# Antibody swaps against a DUF4351 domain-containing protein

The target was a DUF4351 domain-containing protein from Nostocales.

Target sequence: MRESVIYQDIQQEKALSIVIRQLRRKVGTVPPAQLLKIQALDSTQLDDLAEALLDFSDLTDLEAWLAQNQS

Starting antibody Fv, with heavy and light chains each numbered sequentially: VH: QVQLVQSGAEVKKPGASVKVSCKAFGYTFTIKNIHWVRQAPGQGLEWVGWINPDSGLTRYAQKFQGRVTMTRDTSISTAYMELSRLRSDDTAVYYCARQNRLNHNAALDYWGQGTMVTVSS VL: DIQMTQSPSSVSASVGDRVTIACQASQSIRDKLNWYQQRPGKAPQLLIYKASNLQSGVPSRFSGSGSGTDFTLTINSLQPEDFATYYCQQSKSTRYTFGGGTKLEIK

All structures and binding changes described here were computed predictions, not measurements.

## Candidate 1

The swap was tyrosine in place of heavy His35, a CDR-H1 residue that grazed target Gln68. Predicted affinity diminished versus the starting antibody, which remained the working design. Tyrosine made no steady contact, the pose shifted, and heavy Gln99 lost its hydrogen bond to the target Gln68 backbone. The larger ring may have crowded its neighbours.

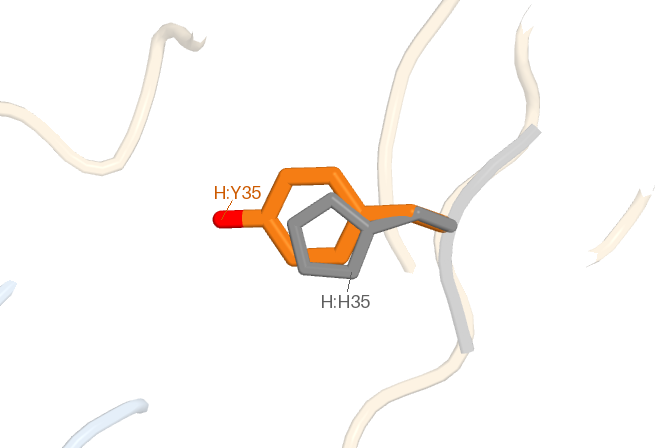
Tyrosine (orange) in place of heavy His35 (gray), with the old binder overlaid on the new pose and no target residues (otherwise blue) near enough to draw. The close-ups each come from a single predicted structure, whose polar contacts are dashed; some don't hold up in repeat predictions, and the text doesn't count them.

## Candidate 2

Tyrosine went in place of heavy Arg59 in CDR-H2, which formed a salt bridge with target Asp61 and rested against Ala64. The predicted effect was reduced target engagement. No reliable pose emerged, plausibly because a neutral ring could not replace the charge pair.

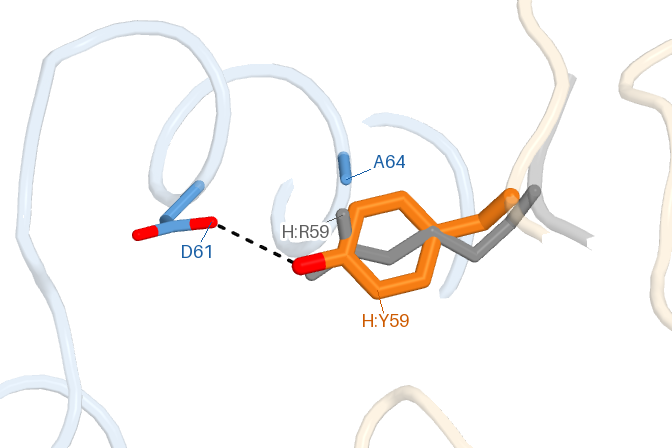
Tyrosine in place of heavy Arg59, with target Asp61 and Ala64.

## Candidate 3

This candidate had lysine in place of heavy Leu57, a CDR-H2 residue lying against target Glu63 and Ala64. The variant showed far poorer predicted binding. It could not be placed with confidence. Despite the nearby glutamate, this helix surface seemed to prefer nonpolar contact to a positive charge.

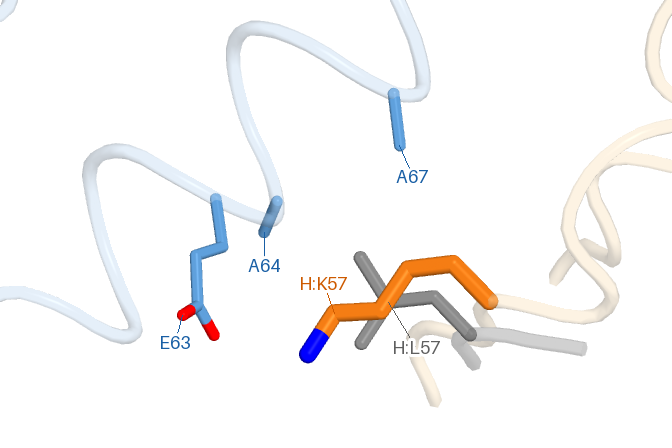
Lysine in place of heavy Leu57, with target Glu63, Ala64 and Ala67.

## Candidate 4

Tyrosine was put in place of heavy His104 in CDR-H3, which hydrogen-bonded to target Asp42 and lay against Asp42, Thr44 and Gln45. Following the swap, the target was expected to be bound about as well as before, and histidine stayed. Tyrosine reproduced those contacts, suggesting that either polar ring suited the site.

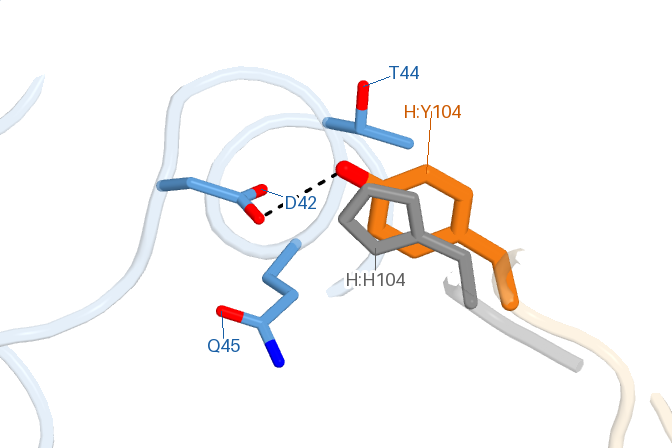
Tyrosine in place of heavy His104, with target Asp42, Thr44 and Gln45.

## Candidate 5

Next came asparagine in place of light Thr94, a CDR-L3 residue nestled against target Trp65 and Gln68. This yielded a binder predicted to grip far less firmly than the working design. Its pose was uncertain. The more polar asparagine probably could not reproduce the fit of threonine's methyl-bearing branch.

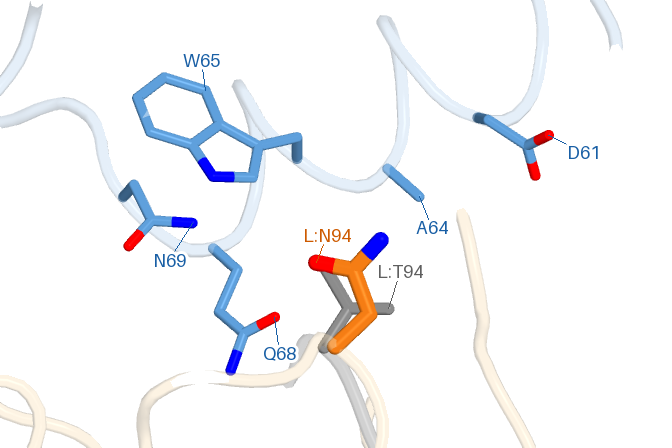
Asparagine in place of light Thr94, with target residues including Ala64, Trp65 and Gln68.

## Candidate 6

The swap was tyrosine in place of light Ser93 in CDR-L3, which only brushed target Gln68. Computed affinity fell below that of the working design. Tyrosine merely skimmed target Asp55 and Gln68, so it apparently added bulk with little useful contact.

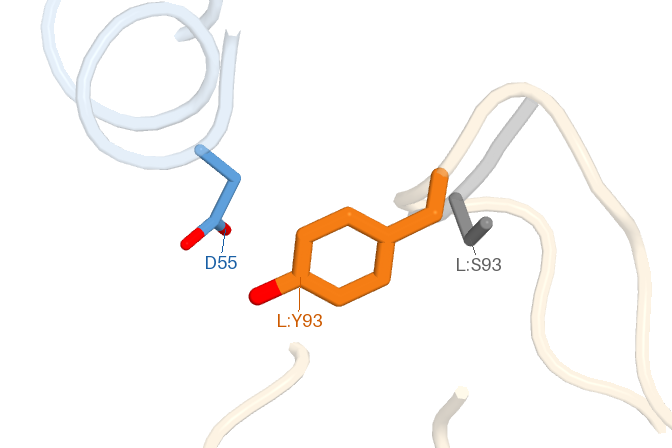
Tyrosine in place of light Ser93, with target Asp55.

## Candidate 7

Histidine went in place of heavy Asn33 in CDR-H1, which hydrogen-bonded to the backbone of target Ala67. The modelled effect was weaker engagement. No dependable pose was found. A backbone hydrogen bond needs the right reach and angle, which the ring may have lacked.

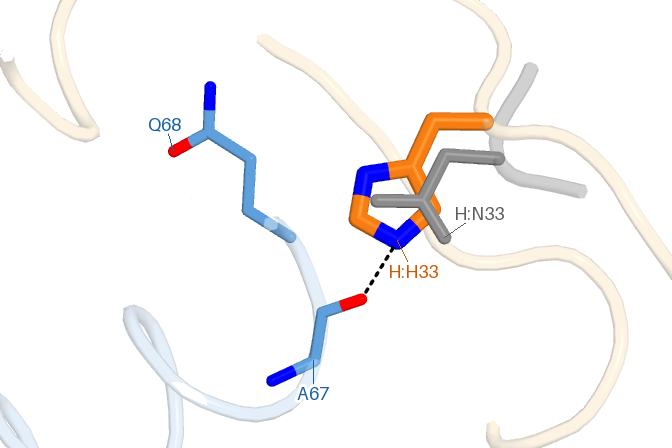
Histidine in place of heavy Asn33, with target Ala67 and Gln68.

## Candidate 8

This candidate carried glutamate in place of light Arg30, a CDR-L1 residue salt-bridged to target Asp48 and Glu51. The variant showed much poorer predicted binding. The complex had no trustworthy pose. Reversing the charge likely turned attraction to this acidic patch into repulsion.

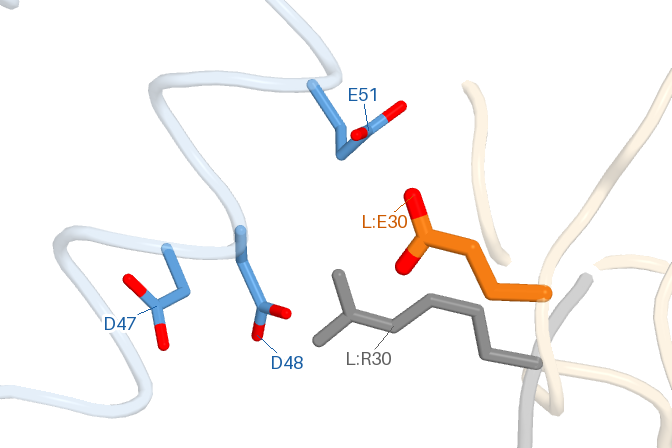
Glutamate in place of light Arg30, with target Asp47, Asp48 and Glu51.

## Candidate 9

Phenylalanine was put in place of heavy Trp50 in CDR-H2, which covered target Ala64, Ala67 and Gln68. Afterwards the target was predicted to be held about equally well, and tryptophan stayed. The smaller ring still met target Ala67 and Gln68. Light Tyr96 lost its hydrogen bond, but light Thr94 gained contact with target Ala64 and a backbone hydrogen bond to target Gln68, perhaps compensating.

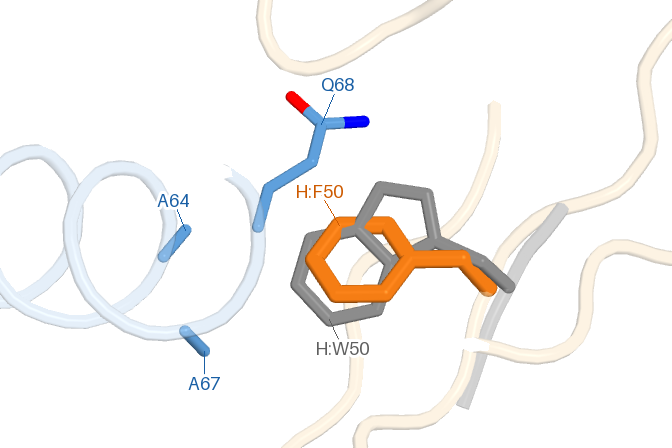
Phenylalanine in place of heavy Trp50, with target Ala64, Ala67 and Gln68.

## Candidate 10

Histidine went in place of light Thr94, the residue against target Trp65 and Gln68. The resulting binder was expected to grip far less firmly than the working design. As with asparagine, the pose was unresolved, suggesting a snug site suited to a small, branched side chain.

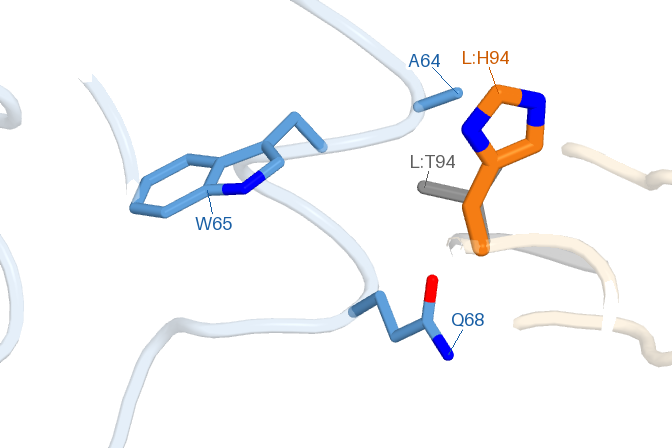
Histidine in place of light Thr94, with target Ala64, Trp65 and Gln68.

## Candidate 11

The swap was threonine in place of heavy Gln99 in CDR-H3, which hydrogen-bonded to the target Gln68 backbone. Predicted affinity dropped relative to the working design. Threonine kept no stable contact, probably being too short to span the gap.

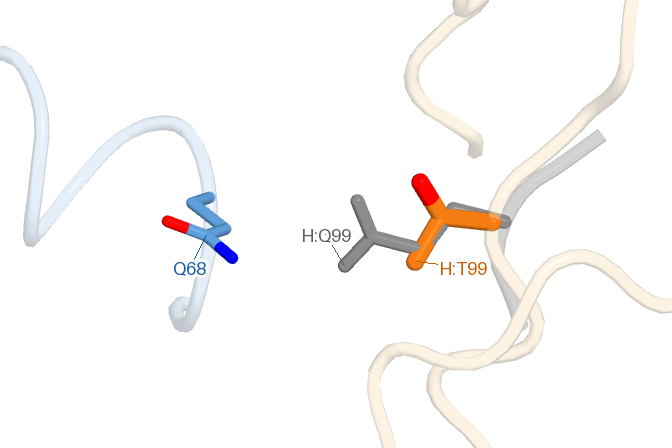
Threonine in place of heavy Gln99, with target Gln68.

## Candidate 12

Methionine was tried in place of heavy Leu57, which leaned on target Glu63 and Ala64. Modelled engagement was comparable to that of the working design, which kept leucine. Methionine held both contacts and reached target Ala67, while heavy Asn52 lost its packing there. Another nonpolar chain apparently served equally well.

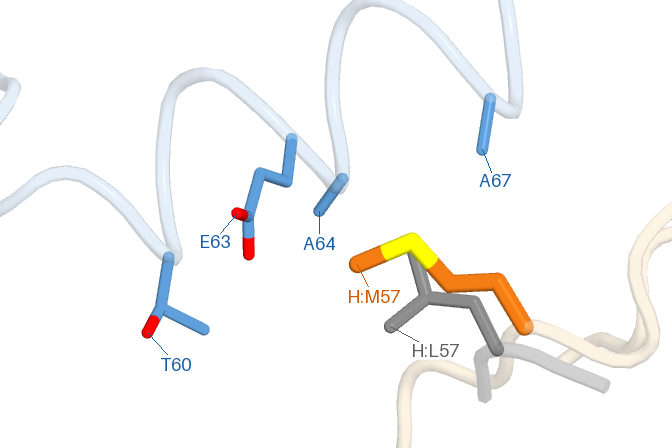
Methionine in place of heavy Leu57, with target Thr60, Glu63, Ala64 and Ala67.

## Candidate 13

Histidine went in place of light Arg30, the salt-bridge partner of target Asp48 and Glu51. The variant showed essentially unchanged predicted binding and was not adopted. A hydrogen bond to target Glu51 replaced the bridges, and contacts rearranged around target Ala67 and Gln68. The bridges thus seemed dispensable if a hydrogen-bond donor still faced the acidic patch.

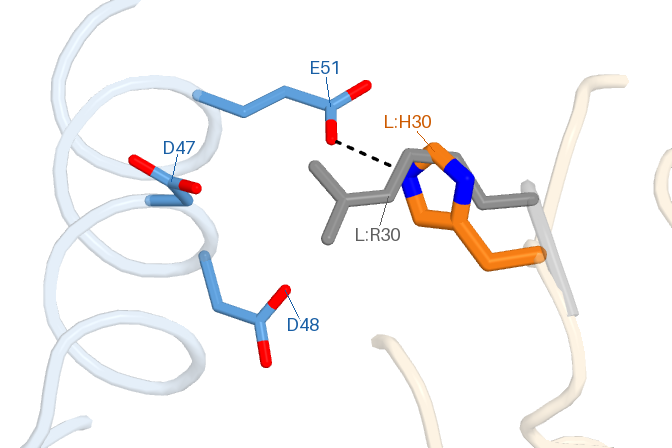
Histidine in place of light Arg30, with target Asp47, Asp48 and Glu51.

## Candidate 14

This candidate had tryptophan in place of light Ser93, which scarcely reached target Gln68. Following the swap, the target was expected to be bound less well than by the working design. Tryptophan settled against target Asp55, and light Lys92 and Thr94 gained packing. These gains did not explain the result, though tyrosine had also hinted that bulk was unwelcome here.

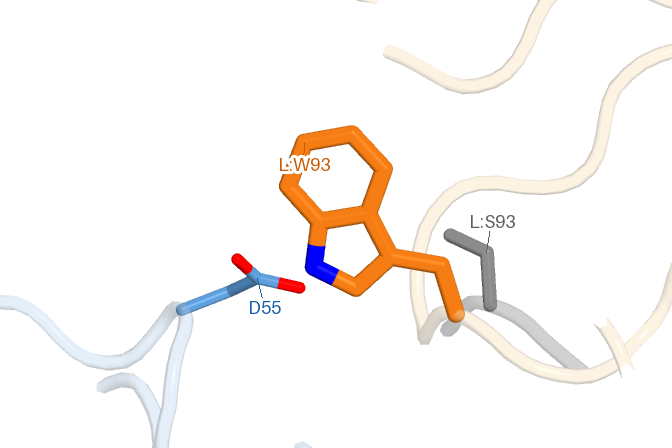
Tryptophan in place of light Ser93, with target Asp55.

## Candidate 15

Aspartate was put in place of heavy Leu57, which sat against target Glu63 and Ala64. This gave a binder with a looser predicted grip. Aspartate lost both contacts and met target Ala67 instead. Repulsion from target Glu63 may have contributed, but with lysine also disfavored, lost nonpolar packing was the likelier shared cause.

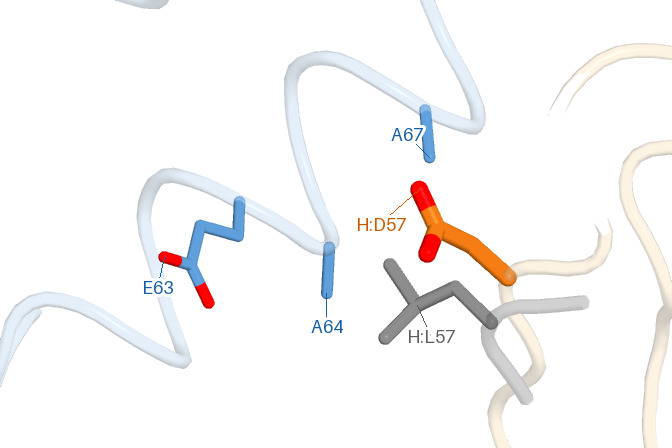
Aspartate in place of heavy Leu57, with target Glu63, Ala64 and Ala67.

## Candidate 16

The swap was aspartate in place of heavy Asn33, the hydrogen-bond partner of the target Ala67 backbone. Computed affinity diminished versus the working design. Aspartate only grazed target Ala67 and Gln68, and light Tyr96 lost its hydrogen bond. Although similar in shape, aspartate lacks the amide donor that the backbone carbonyl probably required.

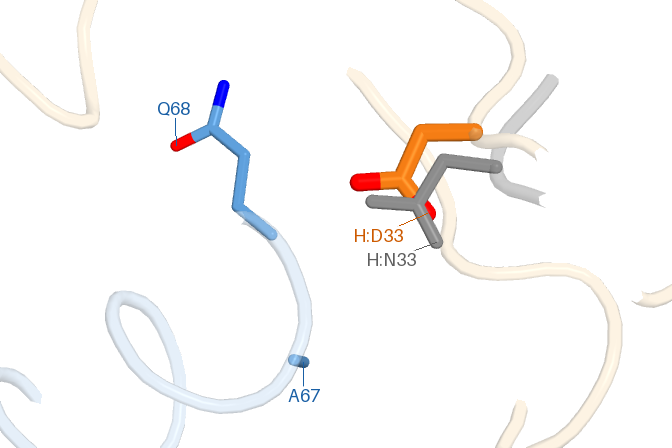
Aspartate in place of heavy Asn33, with target Ala67 and Gln68.

## Candidate 17

Tryptophan went in place of light Tyr96 in CDR-L3, which hydrogen-bonded to target Gln68. The predicted effect was improved engagement, and this became the working design. Tryptophan kept the bond and also packed against that glutamine, which gained hydrogen bonds from heavy Trp50 and the light Ser91 backbone. Heavy Asn33 bonded to target Ser71, while heavy Arg101 lost its bonds to the backbone of target Ala67 and Gln70. The broader ring probably enclosed target Gln68 well enough to outweigh those losses.

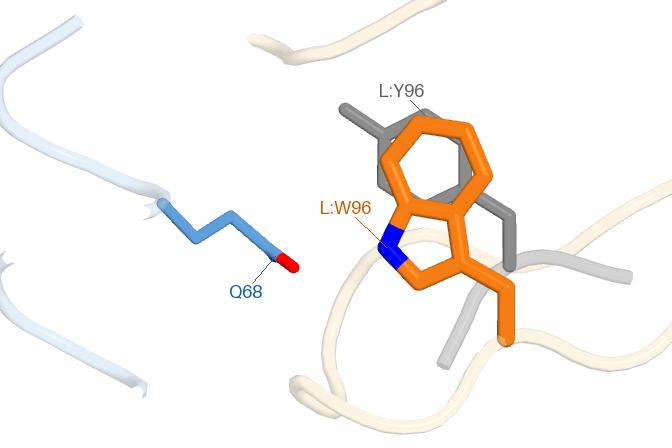
Tryptophan in place of light Tyr96, with target Gln68.

## Candidate 18

With light Trp96 carried forward, asparagine went in place of heavy Arg101 in CDR-H3, which by then only brushed target Gln45, Asn69 and Ser71. The variant showed better predicted binding and became the working design. Asparagine hydrogen-bonded to the target Gln68 backbone and rested against target Ser71, which lost its bond to heavy Asn33. A short amide seemed to fit better than a long, loosely engaged arginine.

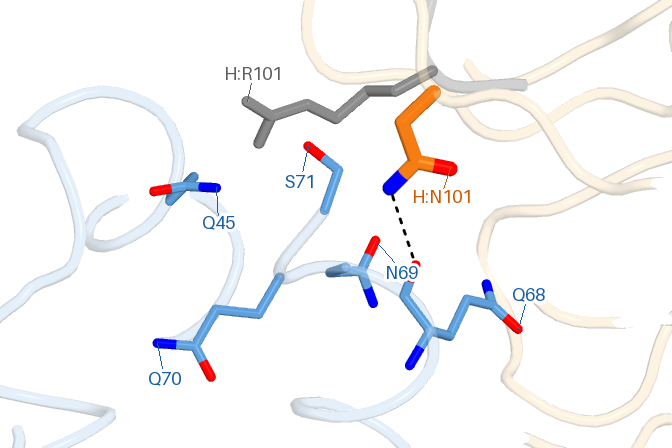
Asparagine in place of heavy Arg101, with target Gln45, Gln68, Asn69, Gln70 and Ser71.

## The final design and what the target wanted

The best design combined tryptophan in place of light Tyr96 with asparagine in place of heavy Arg101. It was predicted to bind far better than the starting antibody, with a confidently modelled interface.

Final sequence: VH: QVQLVQSGAEVKKPGASVKVSCKAFGYTFTIKNIHWVRQAPGQGLEWVGWINPDSGLTRYAQKFQGRVTMTRDTSISTAYMELSRLRSDDTAVYYCARQNNLNHNAALDYWGQGTMVTVSS VL: DIQMTQSPSSVSASVGDRVTIACQASQSIRDKLNWYQQRPGKAPQLLIYKASNLQSGVPSRFSGSGSGTDFTLTINSLQPEDFATYYCQQSKSTRWTFGGGTKLEIK

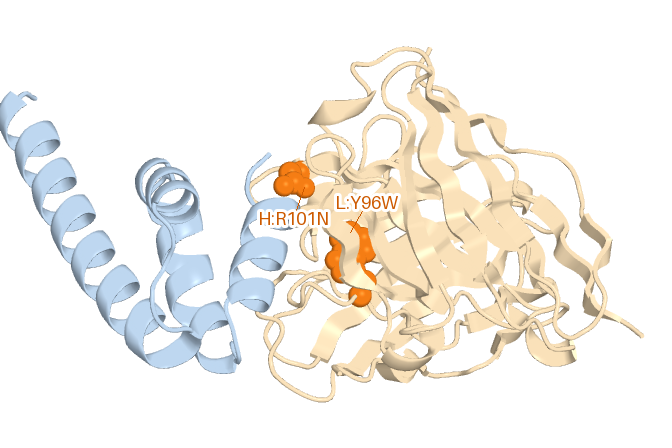
The whole final complex, with the target pale blue, the binder pale orange and the changed side chains as orange spheres.

The predictions favored surrounding target Gln68 with hydrogen-bond partners: light Trp96, heavy Trp50 and the backbones of light Ser91 and Ser93. They also favored neutral amides of suitable reach at heavy 33, 99 and 101, bonding to the backbone of target Ala67 and Gln68.

Around that core, they favored threonine at light 94 against target Trp65, leucine or methionine at heavy 57, and arginine at heavy 59 opposite target Asp61. Histidine or tyrosine at heavy 104 suited target Asp42. The acidic patch at target Asp48 and Glu51 paired with light Lys32 and accepted arginine or histidine at light 30. Phenylalanine was tolerated at heavy 50, but was tried only before tryptophan there gained its hydrogen bond.

The predictions most strongly disfavored glutamate at light 30, lysine at heavy 57, and asparagine or histidine at light 94. They also went against large aromatics at light 93, tyrosine at heavy 35 or 59, aspartate at heavy 57, and giving up the amides at heavy 33 and 99.